# Edits to a minibinder against ribonuclease VapC

The target was ribonuclease VapC from the Terrabacteria group.

Target sequence: MAPPLIVLDTTVLVDLLRGFDASRQFVDALDRRITCSEVTRVELLQGMRPHERSRTERLLSIVHWVPVDEGIARHAGMLGRRFRQSHSGIGAVDLIVAATALELQAPLATHNVRHFPMFKGLQPPY

Starting minibinder: QYRYFDDYYARNPEDRARLERYRRMTPRELYFESRREDRRSGRGSLRDPFSRLLDRLFRRQVLQ

Folding the sequences together gives this model.
């Protein structure tokens, strides 16, 4: 039986790559399959420092990656129409991550909780 | 007619080879190649907490 999923966004993976103990402890304790949207891959690769390449690629190789298919893209657009006017700072990547979590019926772990008003009561994982 | 692609790869010759290599690699192959490159850089010990975590996650998510 496959384990249930959890979606992590860029904020959690960057903490992990930068050696934050709290992120390592959080990820180590998970009993869910670590899952990310492919847009998170774009953000990690775009933002990585040159000396981080090997660590970054090793982390990328273990994550369960979710493509942005038509259903997720449409869902993200609907979330944008509903929330971006009242919540400044929500970007397309945030909407895609939110739609991914909703489509998978999986929890989301992020530090950018203000960018995810569709998830009431969302708290940083650490 | 559409020389934009040829010009891009002429200026960036490693990009085509790198992308083709990643496209063919399994997660297992990428993990061990990246682990070996990290060791060669001298930055990380395989015993550090990050490396230990990734080895555990690799066993759980890729090998399982």
């Amino acid at each position: 039986m496959a384990p249930p999923l959890i979606v992590l966004d860029t904020t959690v993976l960057v903490d992990l790559l930068r050696g934050f103990d709290a992120s390592r402890q959080f990820v180590d304790a998970l009993d869910r399959r670590i899952t990310c949207s492919e847009v998170t891959r774009v953000e990690l690769l775009q933002g990585m420092r040159p000396h981080e390449r090997s660590r970054t690629e090793r982390l990328l190789s273990i994550v369960h990656w979710v493509p942005v298919d038509e259903g997720i893209a449409r869902h993200a657009g609907m979330l944008g129409r509903r929330f971006r006017q009242s919540h400044s700072g929500i970007g397309a990547v945030d909407l895609i991550v939110a739609a991914t979590a909703l489509e998978l019926q999986a929890p989301l772990a992020t530090h950018n909780v203000r960018h995810f008003p569709m998830f009431k009561g969302l708290q940083p994982p650490y | 007619q559409y020389r934009y692609f040829d010009d891009y790869y002429a200026r960036n010759p490693e990009d085509r080879a790198r992308l083709e290599r990643y496209r063919r690699m399994t997660p297992r192959e990428l993990y061990f190649e990246s682990r070996r490159e990290d060791r060669r850089s001298g930055r990380g010990s395989l015993r550090d907490p990050f490396s230990r975590l990734l080895d555990r996650l690799f066993r759980r998510q890729v090998l399982q």

All structures and binding outcomes described here were computed, and none was tested by experiment.

## Helix 2 and the start of helix 3

In step 1, the S41A variant was predicted to bind about as well as the starting design, which remained the current lead. Neither serine nor alanine at this helix 2 position made a steady target contact, so losing the hydroxyl apparently cost little.

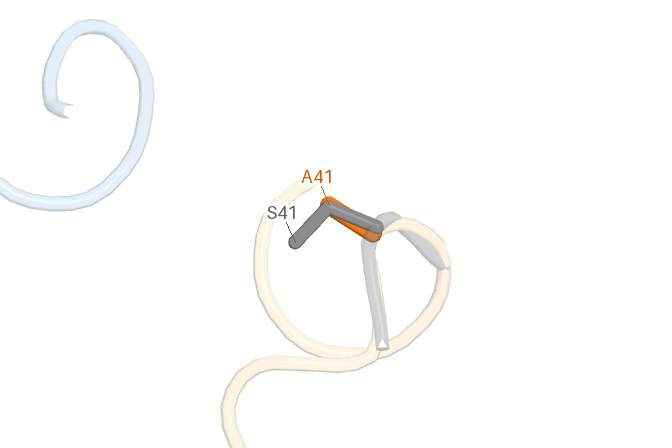
S41A, with the old side chain gray and the new one orange; target residues, blue in the close-ups, are too distant to appear here. Each close-up shows one of several predicted models, with close polar atoms joined by dashes; the text counts only contacts that most of the models share.

Step 2 combined R35N and P49K, and this variant was probably a far weaker binder than the current lead. Binder Arg35, in helix 2, had packed against target Arg58 despite their shared positive charge, while Pro49, in helix 3, had rested on target Arg24. The variant could not be placed reliably on the target, and the effects of the edits could not be separated.

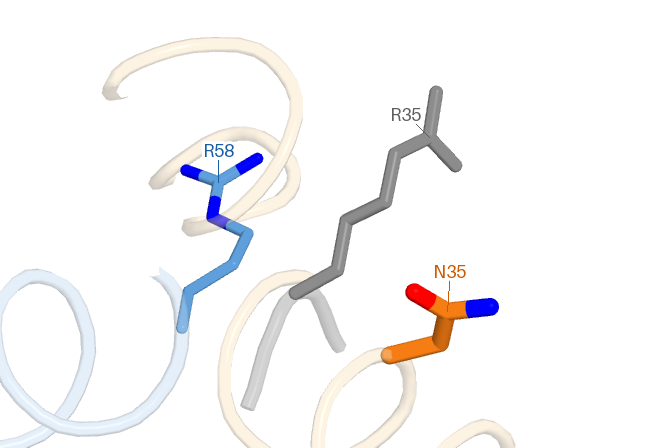
R35N near target Arg58, with the variant overlaid on the earlier pose.

In step 3, the modelled interface after R35Y was plausibly less stable. Tyrosine kept the packing on target Arg58 without the like charge, and binder Asp48 gained a salt bridge to target Arg55. These seemingly favorable changes did not explain the decline, and the edit was dropped.

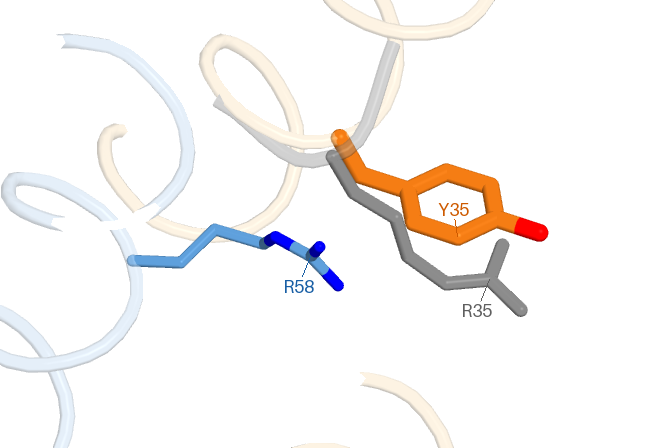
R35Y beside target Arg58.

For P49V, in step 4, binding was expected to fall sharply. Proline had packed against target Arg24, whereas valine left the binder without a dependable pose. Because valine is also small and nonpolar, the result suggested a need for the proline ring itself, which restricts the backbone and often suits the start of a helix.

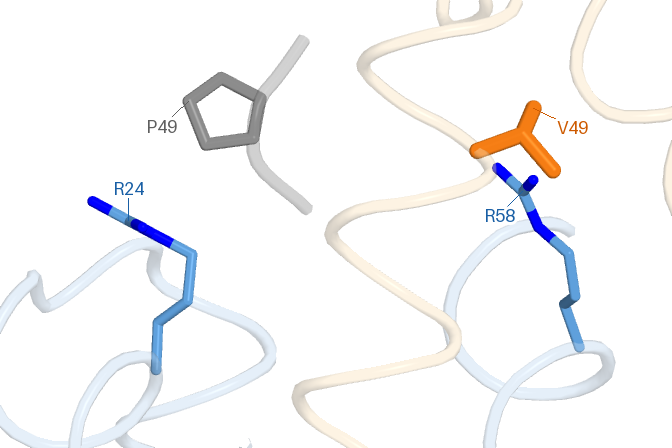
P49V with target Arg24 and Arg58, the variant overlaid on the earlier pose.

## Contacts around target residues 57 to 62

When F58L was introduced in step 5, predicted binding declined, and the edit was not kept. Leucine still met target Ile62 from helix 3, but the smaller side chain may have fitted less well than phenylalanine. Nearby, binder Gln61 lost its packing and hydrogen bond with target Ile34, while Arg60 gained a hydrogen bond to the backbone of target Asp28.

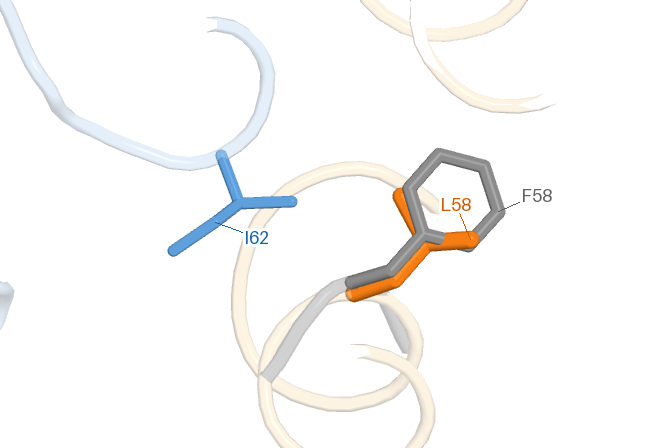
F58L against target Ile62.

In step 6, the variant carrying S34G and R35Q probably bound less well in the model. Binder Ser34 had packed on target Glu57 and Arg58, and Arg35 on the same arginine. Glycine only grazed target Ser54 and Arg58, and glutamine hardly reached Arg58. Binder Pro27 also replaced Leu30 against target Ser61. Thinner packing along helix 2 was a reasonable explanation, though neither edit was isolated.

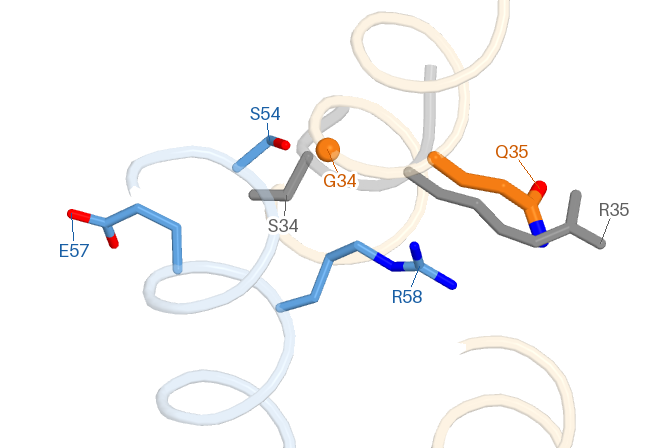
S34G and R35Q with target Ser54, Glu57 and Arg58.

Step 7 paired S34F with R60P, giving a binder predicted to be weaker than the current lead. Phe34 packed on target Arg58 and hydrogen-bonded to it through the backbone, but Pro60 lost the arginine's hydrogen bond to the backbone of target Leu30. The pose shifted, and binder Tyr9 took over from Tyr22 in bonding to target Glu57. Either the bulky ring or a proline within helix 3 could have been responsible.

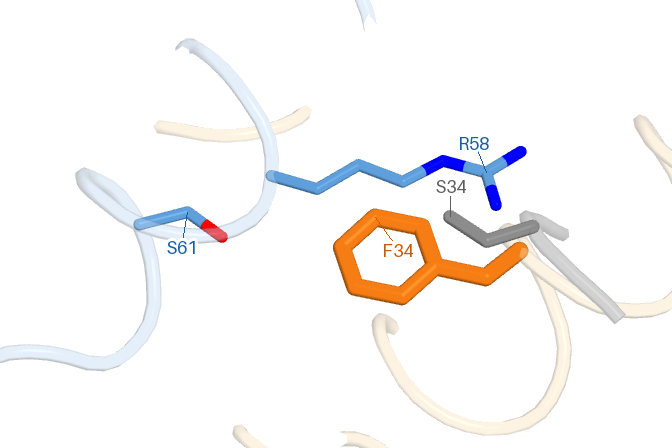
S34F with target Arg58 and Ser61, the old binder overlaid on the new pose.

## Polar contacts and neighboring nonpolar packing

In step 8, the interface after Y22F and P49E was predicted to be much less stable, and no reliable pose emerged. The first edit removed the helix 1 hydroxyl that had bonded to target Glu57, and the second removed the proline beside target Arg24. Every replacement of Pro49 had now accompanied a large decline, so the hydroxyl's own value remained uncertain.

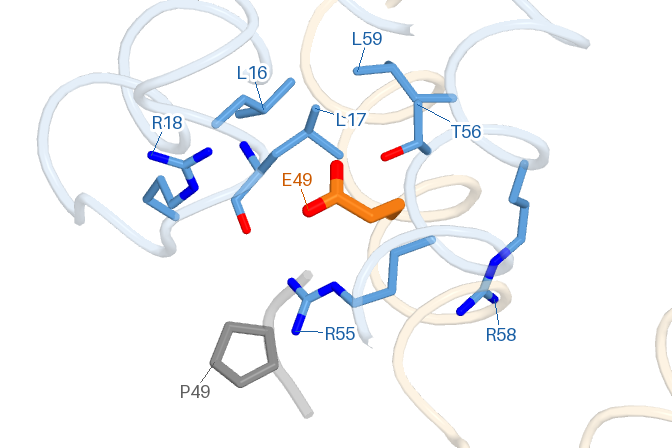
P49E with target Leu16, Leu17, Arg18, Arg55, Thr56, Arg58 and Leu59, the variant overlaid on the earlier pose.

For D55R, in step 9, the model expected binding to hold, and the current lead was retained. Binder Asp55, in helix 3, had only brushed target Arg58, and arginine found no steady partner. Small adjustments elsewhere, including a salt bridge from binder Asp48 to target Arg55, brought no net gain. The position seemed too peripheral for its charge to matter much.

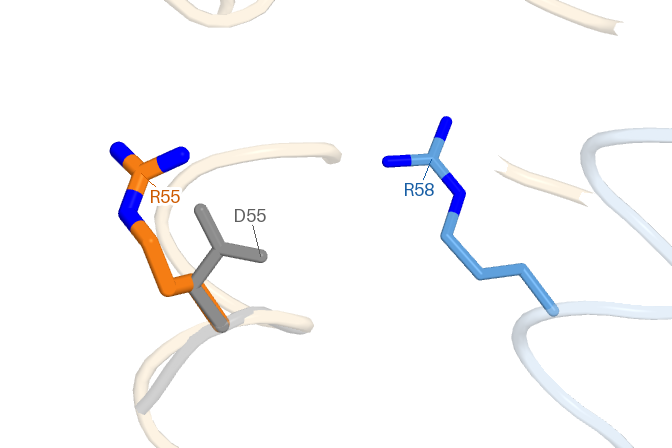
D55R near target Arg58.

When L54V and F58W were introduced together in step 10, predicted binding declined steeply and the pose became uncertain. Binder Leu54 had packed on target Arg58 and Leu59, and Phe58 on target Ile62. Valine is shorter and less suited to a helix, while tryptophan needs more room, so either could have disturbed this face of helix 3.

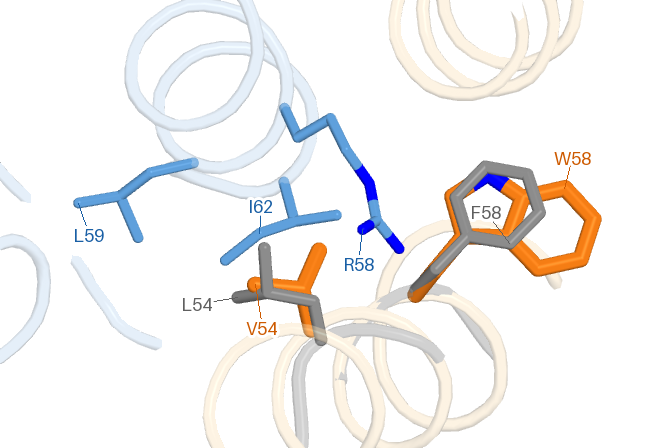
L54V and F58W with target Arg58, Leu59 and Ile62.

In step 11, the Y22T variant was predicted to bind less well and was set aside. Tyrosine had both packed against and hydrogen-bonded to target Glu57, whereas threonine made no lasting contact. Binder Leu30 also lost its hold on target Ser61. A hydroxyl on so short a side chain presumably lacked the reach.

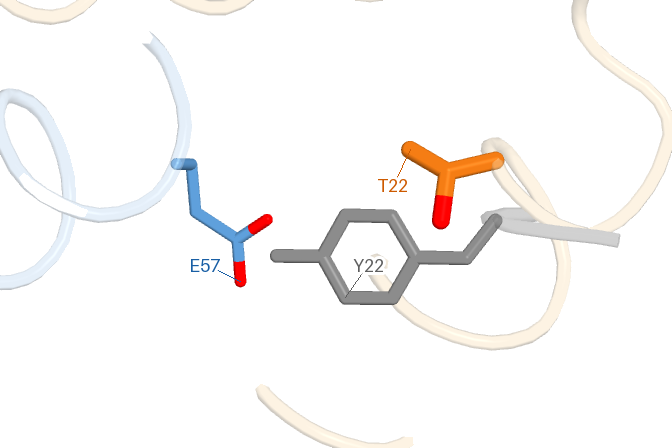
Y22T near target Glu57.

The S34K variant of step 12 was probably a far weaker binder than the current lead, with no trustworthy computed pose. Serine had sat closely against target Glu57 and Arg58. Although lysine could in principle pair with the glutamate, its length and its positive charge beside the arginine may have suited the site poorly.

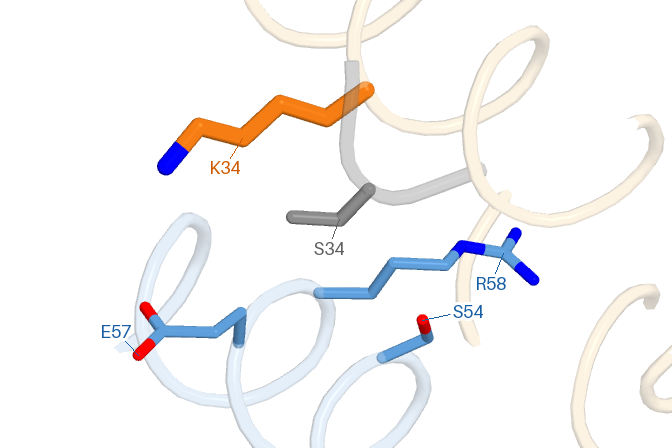
S34K with target Ser54, Glu57 and Arg58.

## The end of helix 3 and the target strand

In step 13, the modelled interface after Q61W was plausibly more stable, and this variant became the current lead. Glutamine had packed on target Arg33 and Ile34 and hydrogen-bonded to the backbones of target Ile34 and Ile62. Tryptophan instead lay against target Pro3, Arg32 and Arg33, with a backbone hydrogen bond to Arg33. Its broad ring, well suited to proline and arginine surfaces, appeared to outweigh the contacts given up.

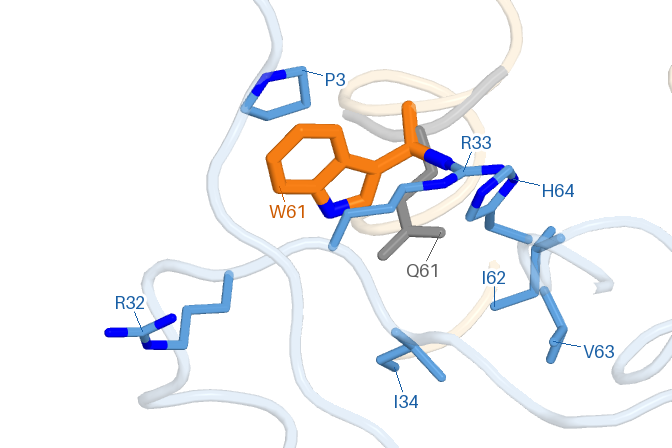
Q61W with target Pro3, Arg32, Arg33, Ile34, Ile62, Val63 and His64.

## Around target Arg58

For Y31E, in step 14, predicted binding fell sharply, and the edit was discarded. Binder Tyr31, in helix 2, had packed across target Arg58 and Ile62, but with glutamate the complex could not be modelled with confidence. An opposite charge near the arginine apparently could not replace a ring covering both its aliphatic stem and the isoleucine.

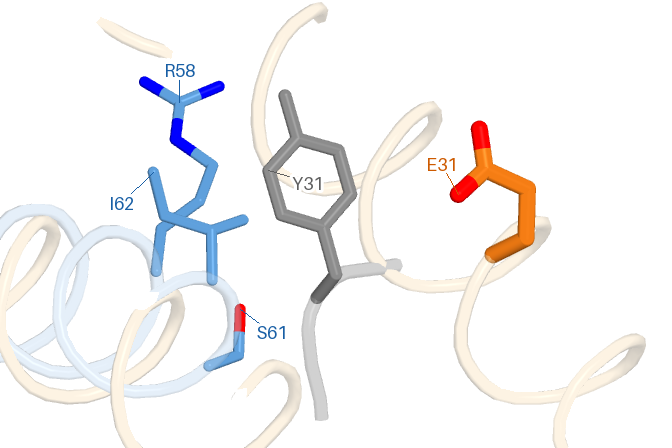
Y31E with target Arg58, Ser61 and Ile62, the variant overlaid on the earlier pose.

When S51N was introduced in step 15, predicted binding improved, and the edit joined Q61W in the current lead. Both serine and asparagine at this helix 3 position hydrogen-bonded to target Arg58, while binder Arg35 no longer brought its charge close to that residue. The longer amide may have held the arginine more favorably, although the contacts alone did not settle the cause.

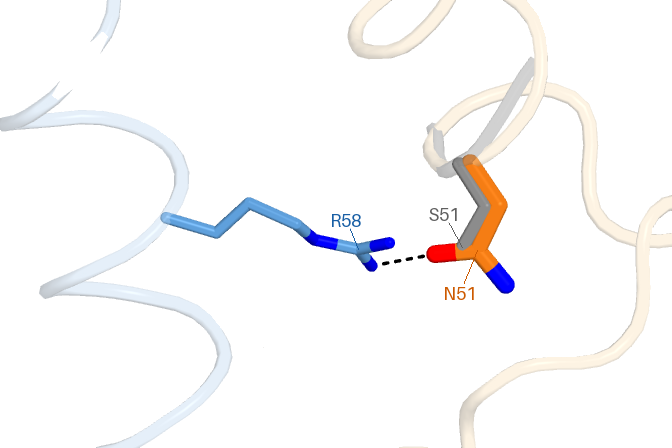
S51N beside target Arg58.

In step 16, the variant with L30I and R35L probably bound better in the model, and both edits were carried forward. Ile30 kept the packing on target Ser61 and added target Glu57, while Leu35 preserved the packing on target Arg58 without a charge. Binder Ser34 lost contact with target Glu57, and Arg60 lost its bond to the backbone of target Leu30. Neither edit could be credited alone, and R35Y had shown that merely removing the charge was insufficient.

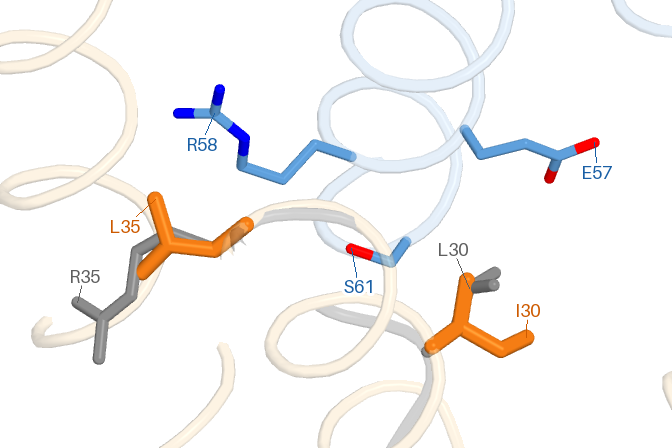
L30I and R35L with target Glu57, Arg58 and Ser61.

The S34T variant of step 17 was predicted to be as good a binder as the current lead, which stayed unchanged. Threonine kept serine's packing on target Ser54 and Arg58, and added contact with target Glu57 and a backbone hydrogen bond to Arg58. Binder Glu37 gained a salt bridge to target Arg53, while Asp38 stopped packing on target Ser54. The site seemed to tolerate an extra methyl group without benefiting from it.

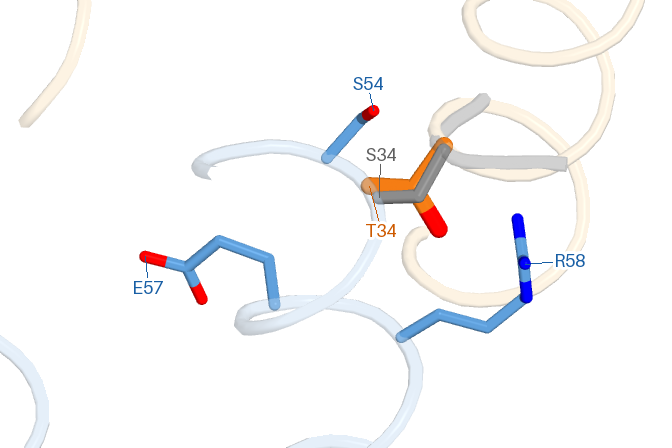
S34T with target Ser54, Glu57 and Arg58.

## The patch at target Leu16 and Leu17

In step 18, the modelled interface after F50Y was plausibly as stable as before, so phenylalanine was retained. Both rings packed from helix 3 against target Leu16, Leu17 and Arg55. Tyrosine added a hydrogen bond to the backbone of target Arg55, and binder Arg60 regained its bond to target Leu30. The cost of removing water from the hydroxyl may have offset these gains.

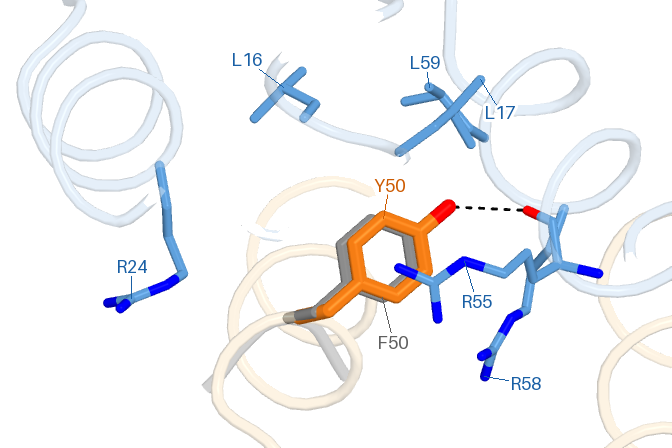
F50Y with target Leu16, Leu17, Arg24, Arg55, Arg58 and Leu59.

## The N-terminal loop and helix 2

For F5D with I30L, in step 19, binding was expected to fall, and neither edit was kept. Binder position 5, in a loop, had no steady target contact before or after. Restoring Leu30 kept the packing on target Ser61 but lost that on target Glu57. This was consistent with a preference for isoleucine, although an indirect effect of Asp5 could not be excluded.

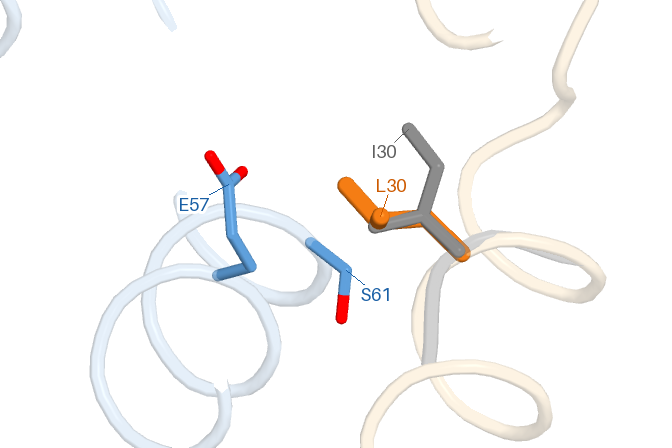
I30L with target Glu57 and Ser61.

## What the predictions favored

The best design came from step 16 and carried L30I, R35L, S51N and Q61W. Its interface was modelled with confidence, and it was predicted to bind far better than the starting design.

Final minibinder: QYRYFDDYYARNPEDRARLERYRRMTPREIYFESLREDRRSGRGSLRDPFNRLLDRLFRRWVLQ

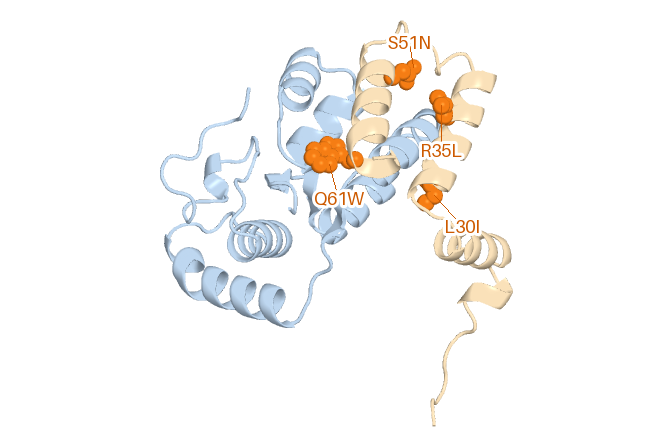
The final complex, with the target pale blue, the binder pale orange and side chains that differ from the start shown as orange spheres.

The predictions favored a largely nonpolar face on binder helix 3. Phe50 covered target Leu16 and Leu17, and Leu53, Leu54, Leu57, Phe58 and Val62 met a surface including target Val27, Ile34, Leu59 and Ile62. Proline was preferred at position 49, and tryptophan at 61 against target Pro3, Arg32 and Arg33. Binder Arg56 formed a salt bridge with target Asp28, though its importance was untested.

Target Arg58 was best served by both packing and polar partners: an aromatic ring at binder position 31, a small serine or threonine at 34, a salt bridge from Asp38 and a hydrogen bond from Asn51. Ile30 and Leu35 were favored as a pair, and Tyr22 supplied the reach to target Glu57.

The predictions argued against replacing Pro49, placing glutamate at 31, lysine at 34 or tyrosine at 35, and shortening Tyr22 or Phe58. Edits at the peripheral positions 41 and 55 offered no advantage, and added hydrogen bonds or salt bridges did not by themselves improve predicted binding.